# Editing an antibody Fv against a Paenibacillus DUF2577 domain-containing protein

Target, the DUF2577 domain-containing protein (residues written without a prefix): MLDVIKKAGIGAVEAGQPVQVQFGQVVSLQPLAVRLDQRLTLPSGALVVPESLAARVLAVGDSLILLRMQGGQSYVVLDRMVTP

Starting Fv and first template (heavy chain H:, light chain L:, each numbered sequentially): VH: EVQLVESGPALVKPTQTLTLTCSFSGFSLSPSLVLISWIRQPPGKALEWLALILIARSEDYITYSSSLKTRLTISKDTSKSQVVLTMTNMDPVDTATYYCARNPTQGDMLQEALDLWGRGTLVTVSS VL: QPVLTQPPSASGTPGQRVTISCSGSSSIIGDNYISWYQQVPGTAPKLLIYGDDERPSGVPDRFSGSKSATSASLAISGLQSEDEADYYCAAMDLSNGWYWVFGGGTKLTVL

Folding the sequences together gives this model.
């Protein structure tokens, strides 16, 4: 009974696509496009690129850290990842 | 309920310009993310990709087959929910069934596949 | 221009497992998702496999895909007479200007 209410509540939040850290790989530079781990590709219209990153040279194959905005309509590119 | 339909002339004379239209129903060209390709198939032969148009909120992106680039133009007509392909200087070797097809989309994301194809339209170029 | 190479034909008997290969460079196969299309003569192609190994809704689980760096395979288990068709592999290359490459197609005959 309480467990059913909790599961329904979690399902409602997840359907809203909350803010979440996501990871992707650059697959195109012109236009910019990023492939996410779940086999979906975000073209440039879905990406918000900060000026600090836009001033750097990205390459196909670069790994990116992204932030999915509430509702899943936009993804902010936080930075390029390096292999530790 | 989601459909693509190709339309255009069944017969074209050599040197003429072919105009093909891909009409959509069950989805909108704007403000949705849409990725449409044109593919042709000569009778008894393999599929050959011609062109694509990515229609997006910010700006559209268009590419063409490198071997046919000088002869092809792809455009959209959002008021009619159509994508238009124009191919100049038609030759008998261009006789083929012409298809339009789309990539699946989920919001502003796409999958790298062609999940929906039109029925195709046969274009014959007379000798 | 990148090329995806398929055998021109394949055959099997009902109930058998057949595989259809698709070979190419690592830059087209290894770096991109492969999709497979079934074309019954006189009809438009139909998506069978996307993302190397995923089936869209309505495609029987006897169809499966796999991939290595330079080769992709479509496997059909429990072969049925209605599986007689042409099969195409394809990849969309985004890194070099957003275009599709199709294999030459494989005609599958069910004996």
């Amino acid at each position: 009974m309480l467990d059913v209410i909790k599961k329904a509540g979690i399902g409602a939040v997840e359907a809203g696509q909350p803010v979440q850290v996501q990871f992707g790989q650059v697959v195109s530079l012109q236009p910019l496009a990023v492939r996410l781990d779940q086999r979906l590709t975000l073209p440039s219209g879905a990406l918000v690129v900060p000026e600090s990153l836009a001033a750097r040279v990205l390459a196909v194959g670069d790994s990116l850290i992204l932030l999915r905005m509430q509702g899943g309509q936009s993804y902010v590119v936080l930075d390029r990842m390096v292999t530790p | 309920e989601v459909q693509l339909v190709e339309s255009g002339p069944a017969l074209v004379k050599p040197t003429q310009t072919l105009t093909l239209t891909c009409s959509f129903s069950g989805f909108s060209l704007s403000p949705s993310l849409v990725l449409i390709s044109w593919i042709r198939q000569p009778p008894g032969k393999a599929l050959e990709w011609l062109a694509l148009i990515l229609i997006a909120r910010s700006e559209d992106y268009i590419t063409y087959s490198s071997s046919l680039k000088t002869r092809l133009t792809i455009s959209k007509d959002t008021s009619k929910s159509q994508v238009v392909l124009t191919m100049t200087n038609m030759d008998p070797v261009d006789t083929a069934t012409y298809y339009c097809a789309r990539n699946p989309t989920q919001g502003d994301m796409l999958q790298e596949a062609l999940d929906l194809w039109g029925r195709g339209t046969l274009v014959t170029v007379s000798s | 221009q990148p090329v995806l190479t398929q055998p021109p034909s394949a055959s099997g008997t009902p109930g058998q497992r057949v595989t259809i290969s698709c070979s190419g460079s690592s830059s087209i196969i290894g770096d991109n998702y492969i999709s497979w299309y079934q074309q019954v003569p006189g009809t438009a192609p139909k998506l069978l496999i996307y993302g190397d190994d995923e089936r869209p809704s309505g495609v029987p689980d006897r169809f499966s895909g796999s991939k290595s760096a330079t080769s992709a395979s479509l496997a059909i288990s429990g072969l049925q007479s209605e599986d007689e068709a042409d099969y195409y592999c394809a990849a969309m290359d985004l890194s070099n200007g957003w275009y599709w490459v199709f294999g030459g197609g494989t005609k599958l005959t069910v004996l």

Every structure and binding effect described here is computed rather than measured.

## H:D108→N, H:M109→G and H:L110→F

What happens when three consecutive CDR-H3 residues change?

Result: The mutant is strongly disfavored by the calculation. In the template, H:D108 only grazes the target, H:M109 rests against L40 and L42, and H:L110 pairs its backbone with strand residue T41. The mutant has no reliable pose, so the responsible edit cannot be identified.

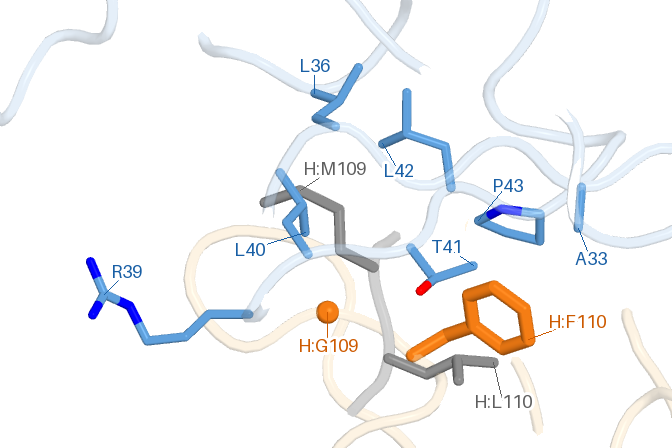
H:L110→F and H:M109→G near L40, T41, L42 and P43, with old side chains gray, new ones orange and target residues blue. Throughout, dashed lines are the polar contacts of just the one model drawn; some don't hold up in repeat predictions, and the text doesn't count them.

## H:D108→N and H:L110→F

How do these two edits fare with H:M109 left in place?

Result: They are predicted to destabilize the complex severely. Again no dependable pose emerges, so losing the methionine cannot be the whole explanation for the previous mutant. Removing a charge and adding a ring beside T41 may unsettle the loop in this setting.

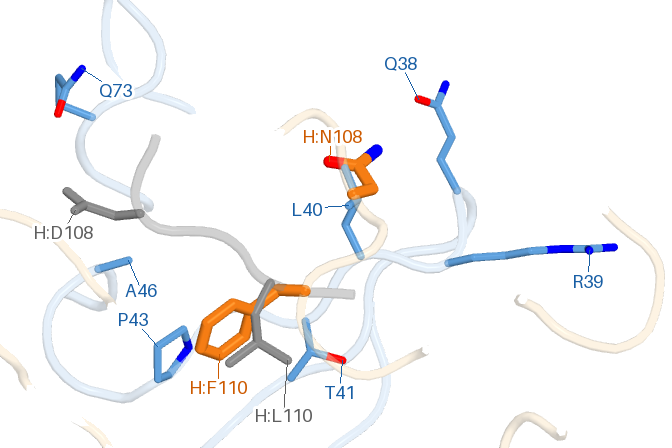
H:D108→N and H:L110→F laid onto the template's pose, near T41, P43, A46 and Q73.

## H:S58→T

Does an extra methyl group in CDR-H2 matter?

Result: The modelled interface is essentially unchanged. Serine and threonine both merely brush S44 and G45 in the target's short helix. The template keeps its serine.

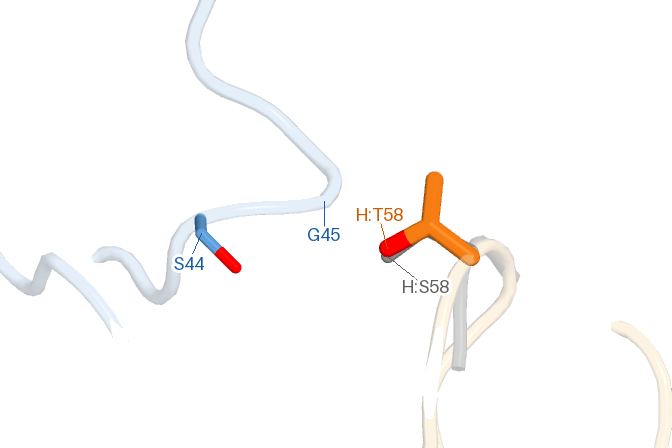
H:S58→T beside S44 and G45.

## H:A56→Q, H:S58→T and H:D108→N

What if that threonine comes with new amides in CDR-H2 and CDR-H3?

Result: The modelled interface deteriorates sharply, and the Fv cannot be placed with confidence. H:A56 has no lasting contact in the template and the other two touch only lightly, so lost contacts do not explain the outcome.

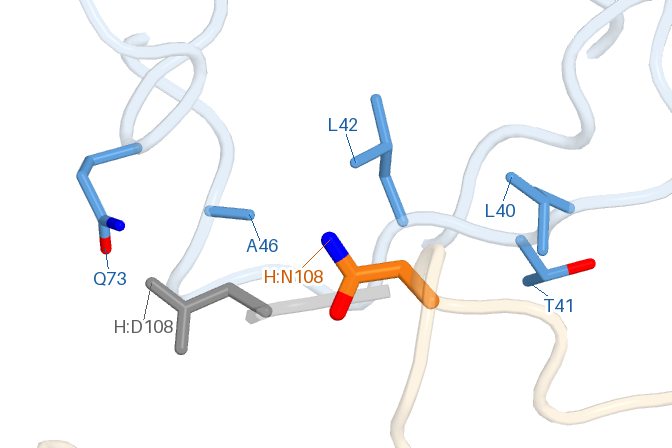
H:D108→N laid onto the template's pose, near T41, L42, A46 and Q73.

## H:A56→Q, H:D108→N and H:Q111→L

And if the same amides accompany a leucine in CDR-H3?

Result: Predicted binding stays about level, although the pose shifts. H:Q56 reaches farther than alanine, hydrogen bonding to S44 and the G45 backbone. H:N108 skims R39 and L40, while position H:111 trades packing on L40 for T41. However, H:M109 leaves L40 and L42, and H:L110 loses its backbone bond to T41. Gains and losses plausibly cancel, and the template stands.

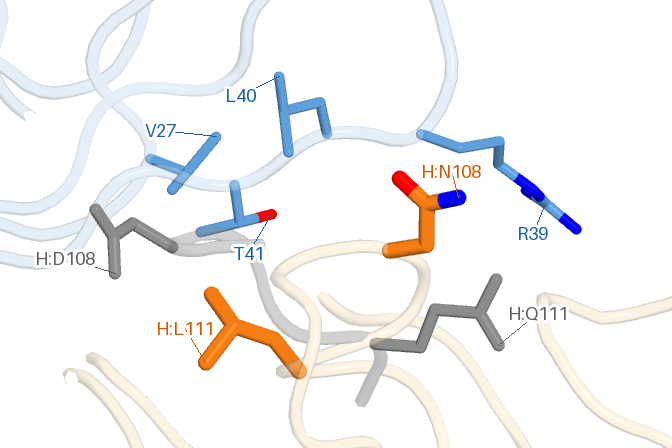
H:D108→N and H:Q111→L near R39, L40 and T41, with the old binder laid onto the new pose.

## H:L33→V, H:L110→F and L:Y33→D

What comes of editing CDR-H1, CDR-H3 and CDR-L1 together?

Result: The modelled interface improves, and this mutant becomes the template. The shorter H:V33 largely withdraws from P43, while H:F110 reaches that proline and keeps the backbone bond and packing at T41. L:D33 replaces tyrosine's packing on R35 and R39 with a salt bridge to R39.

Aromatic rings suit proline, and carboxylates suit arginine, but the credit cannot be divided. Since H:F110 also appears in two strongly disfavored mutants, its value probably depends on its neighbors.

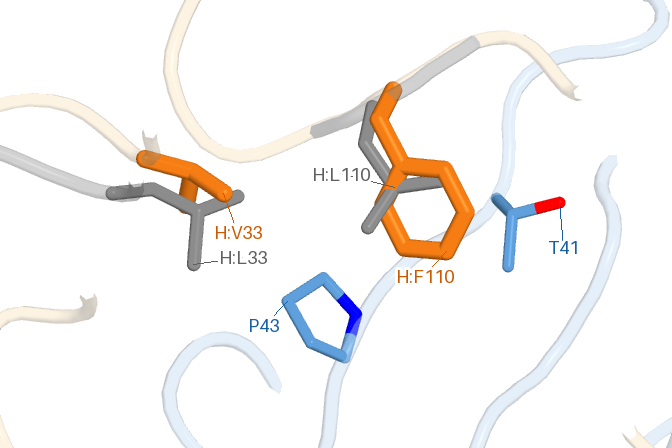
H:L110→F and H:L33→V beside T41 and P43.

## H:S58→F, L:G51→P and L:L94→A

How does the complex respond to two new rings and a shortened leucine?

Result: The mutant is predicted to bind far more weakly, with no trustworthy pose. Alanine is probably too short to reproduce the packing of L:L94 on V27. Phenylalanine may also crowd G45, and proline restricts the CDR-L2 backbone beside R39. Any of these could contribute.

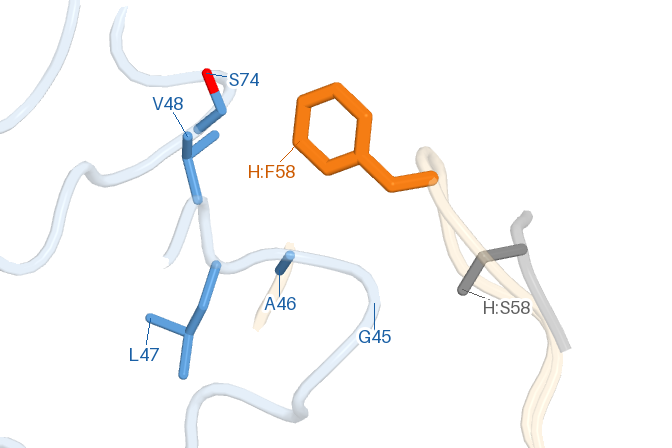
H:S58→F near G45, A46 and S74.

## H:R57→D, H:M109→L and L:L94→G

What follows a charge reversal in CDR-H2, combined with edits to both third CDRs?

Result: The calculation heavily disfavors the mutant and finds no convincing pose. In the template, H:R57 hydrogen bonds to the side chain and backbone of loop residue Q73, which a short aspartate may not reach. Glycine removes the side chain that covers V27. Leucine is a milder replacement for H:M109, which lies against L40, T41 and L42, but no edit is isolated.

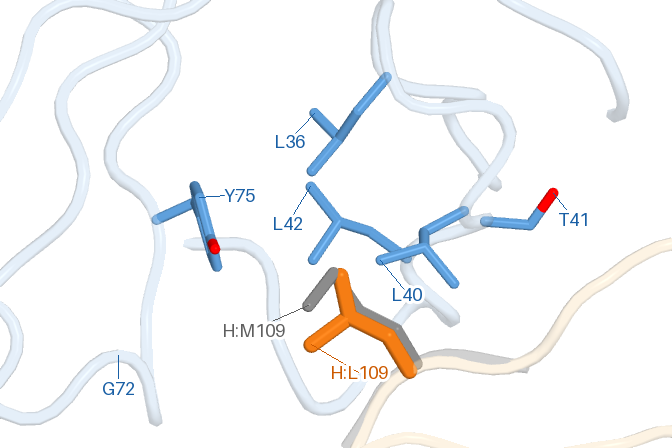
H:M109→L near L40, T41, L42 and Y75.

## H:M109→L and H:E112→I

What does a pair of branched hydrophobic residues do in CDR-H3?

Result: The calculation shows no clear preference, so the template remains. H:L109 still packs against L40 and L42 and now meets Y75. H:I112 gives up glutamate's salt bridge to R35 and hydrogen bond to T41. L:D33 picks up a salt bridge to R35, which may compensate.

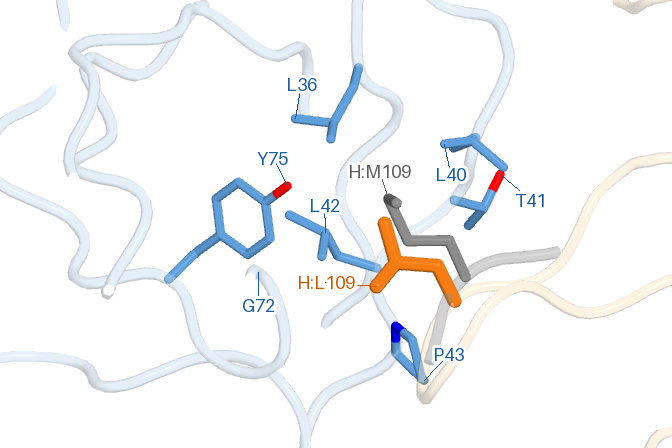
H:M109→L among L40, L42 and Y75.

## H:A56→Q

What does this CDR-H2 glutamine do on its own?

Result: It is predicted to stabilize the complex and is carried into the template. Where alanine makes no steady contact, glutamine hydrogen bonds to S44 and the G45 backbone, and H:S58 gains a bond to that backbone too. A long, neutral amide appears well suited to this small polar patch, though the earlier combinations show that it does not guarantee a gain.

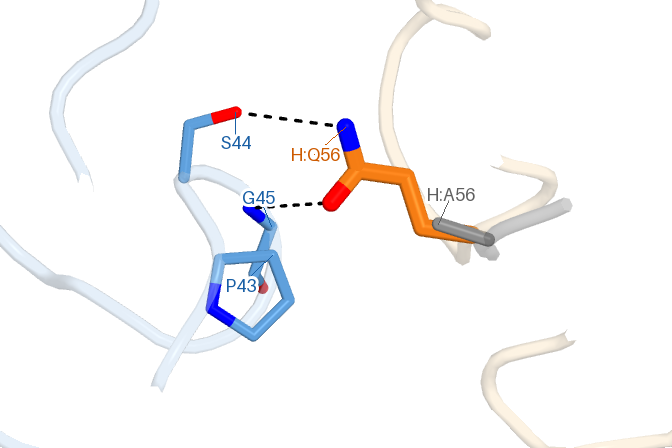
H:A56→Q beside P43, S44 and G45.

## H:Q56→K and H:Q106→L

Can lysine and leucine stand in for two glutamines?

Result: The modelled interface deteriorates. H:K56 hardly reaches S44, and the hydrogen bonds from both H:Q56 and H:S58 disappear. H:L106 packs against L40 just as glutamine does. That makes lysine the likelier cause, perhaps because it can only donate hydrogen bonds while an amide also accepts them.

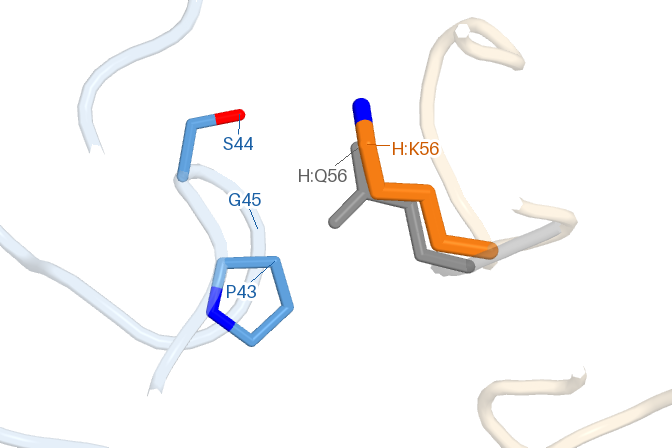
H:Q56→K beside S44 and G45.

## L:G51→Y

What is the effect of a large aromatic residue in CDR-L2?

Result: Predicted binding is about the same. Glycine has only a faint contact with R39 in this template, whereas tyrosine packs against it and forms hydrogen bonds involving the backbones. Why these additions bring no gain is unclear, and the glycine stays.

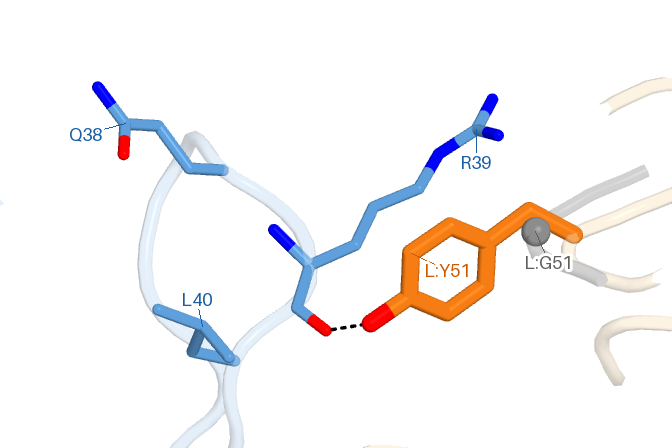
L:G51→Y beside Q38, R39 and L40.

## H:Q106→M and L:L94→N

What if CDR-H3 loses an amide and CDR-L3 gains one?

Result: The pair is predicted to destabilize the complex greatly, leaving no reliable pose. Methionine should be able to pack on L40 as H:Q106 does. Asparagine, however, is a polar substitute for L:L94, which covers V27 and bonds to S28 through its backbone. All three replacements of this leucine occur in strongly disfavored mutants, suggesting that it matters, although each has companion edits.

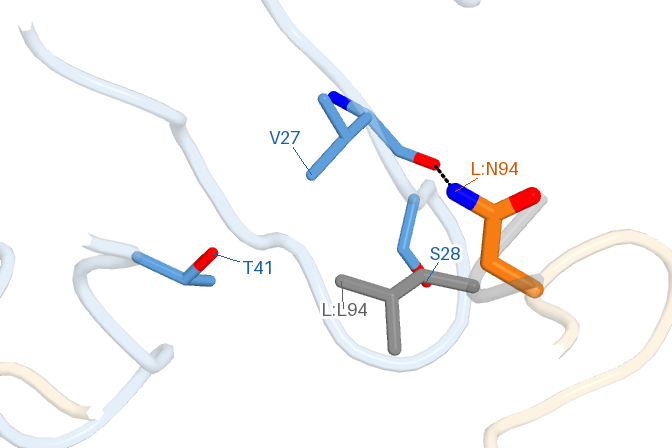
L:L94→N near V27, S28 and T41.

## H:R57→L and L:D33→K

What happens when one charge is removed and another reversed?

Result: Much weaker binding is predicted, and the pose is uncertain. Leucine cannot make the hydrogen bonds that H:R57 forms here with S74 and the backbones of G45 and Q73. L:D33 only grazes R39 in this template, but lysine would bring like charges together. Either edit could be responsible.

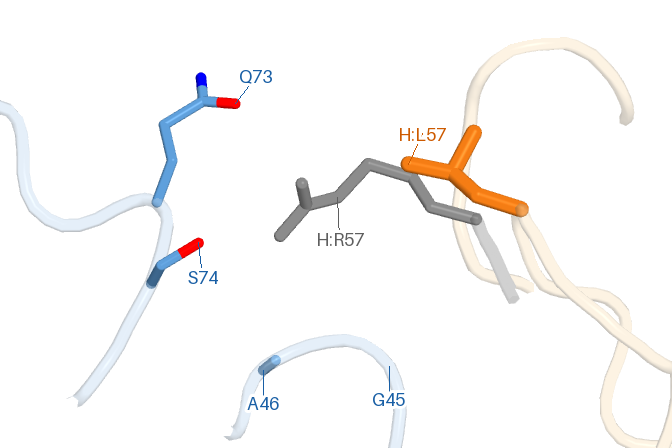
H:R57→L laid onto the template's pose, near G45, Q73 and S74.

## H:D108→N and H:M109→G

How do these CDR-H3 edits from the first mutant behave on the current template?

Result: The mutant is favored by the calculation and becomes the template. Aspartate's glancing contacts give way to H:N108 packing on A46 and hydrogen bonding to the Q73 backbone. H:G109 surrenders methionine's packing and only skims L40 through P43.

Glycine may let the loop bring the amide into position. Yet these edits with H:F110 are strongly disfavored on the starting Fv, so the benefit seems to depend on the other edits now present.

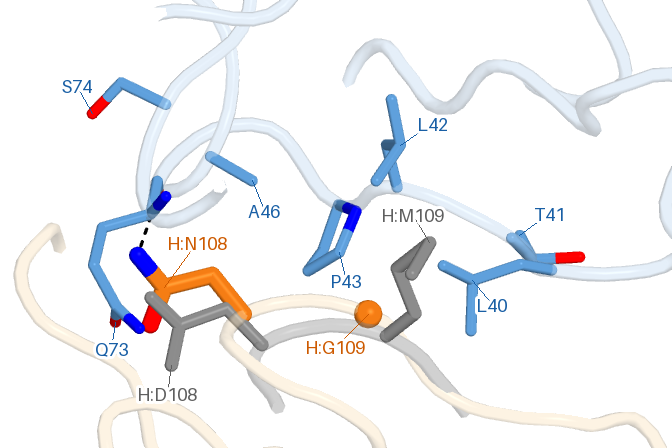
H:M109→G and H:D108→N near L40, L42, A46 and Q73.

## H:Q106→I

Does isoleucine alone make a difference at this CDR-H3 position?

Result: The modelled interface holds roughly steady. Both side chains lie against L40, suggesting that the amide is dispensable here. Elsewhere, H:L54 loses its packing on P43. The edit is not kept.

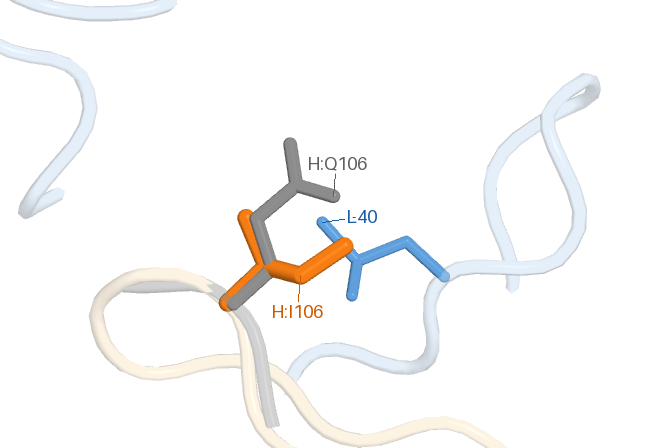
H:Q106→I beside L40.

## H:Q106→I and H:F110→G

What if the same isoleucine is paired with another glycine in CDR-H3?

Result: This mutant is predicted to bind much more weakly and lacks a credible pose. Because isoleucine alone is neutral, H:F110→G is the probable cause. It removes the ring that covers T41 and P43, and consecutive glycines may leave the loop too flexible to hold its backbone bond to T41.

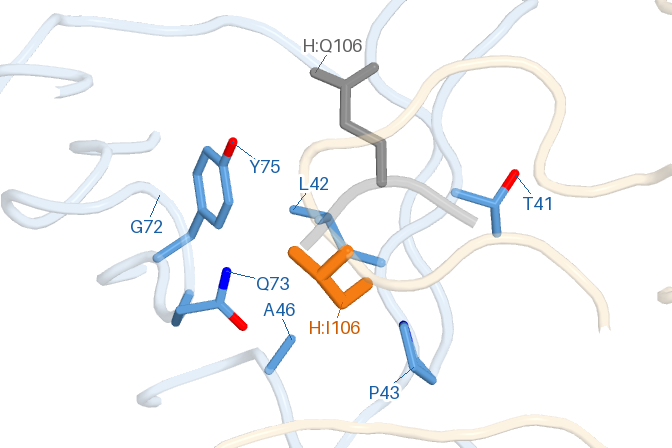
H:Q106→I, with target residues including T41, L42, P43 and Q73.

## H:S58→T

How does threonine fare now that H:Q56 is nearby?

Result: The calculation again rates it about even with the template. Serine now hydrogen bonds to S44 and the G45 backbone, whereas threonine simply packs against G45. The salt bridge from L:D52 to R39 also disappears. These losses do not explain the level outcome, and serine is retained.

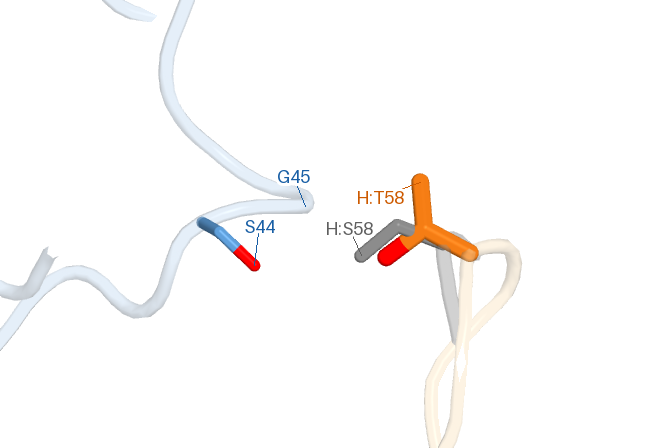
H:S58→T next to S44 and G45.

## The final design and what the predictions favor

The best design carries H:L33→V, H:A56→Q, H:D108→N, H:M109→G, H:L110→F and L:Y33→D. It has a confidently modelled interface and is predicted to bind far more tightly than the starting Fv.

Final sequence: VH: EVQLVESGPALVKPTQTLTLTCSFSGFSLSPSVVLISWIRQPPGKALEWLALILIQRSEDYITYSSSLKTRLTISKDTSKSQVVLTMTNMDPVDTATYYCARNPTQGNGFQEALDLWGRGTLVTVSS VL: QPVLTQPPSASGTPGQRVTISCSGSSSIIGDNDISWYQQVPGTAPKLLIYGDDERPSGVPDRFSGSKSATSASLAISGLQSEDEADYYCAAMDLSNGWYWVFGGGTKLTVL

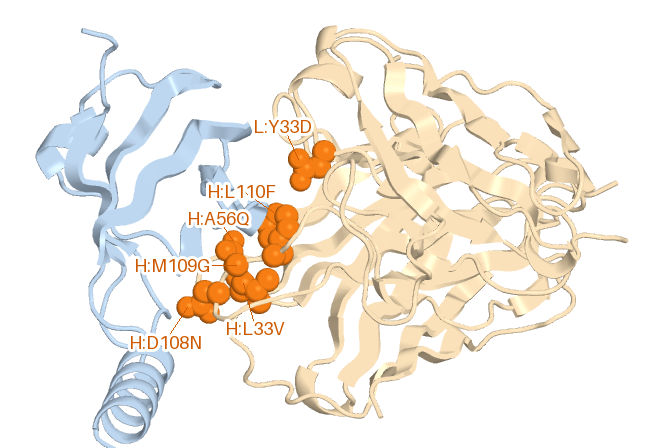
The final complex, with the target pale blue, the binder pale orange and side chains that differ from the start as orange spheres.

The predictions favor a CDR-H3 that pairs its backbone with T41 and covers P43 with a large hydrophobic side chain, as H:F110 does. They favor neutral hydrogen bonding at the short helix and nearby loop, with H:Q56 and H:S58 facing S44 and G45, and H:N108 reaching Q73.

Acidic residues complement the target's arginines: L:D33 and L:D52 meet R39, and the apparently replaceable H:E112 meets R35. CDR-L3 holds another patch, with hydrophobic L:L94 on V27, the L:S95 backbone bonded to V27, and aromatic L:W98 against S28, P31 and A33.

The calculations argue against glycine at H:110, lysine at H:56 or L:33, small or polar residues at L:94, and replacing H:R57, though this evidence comes from combined edits. Added contacts alone need not help, and CDR-H3 edits are best judged in the template that will carry them.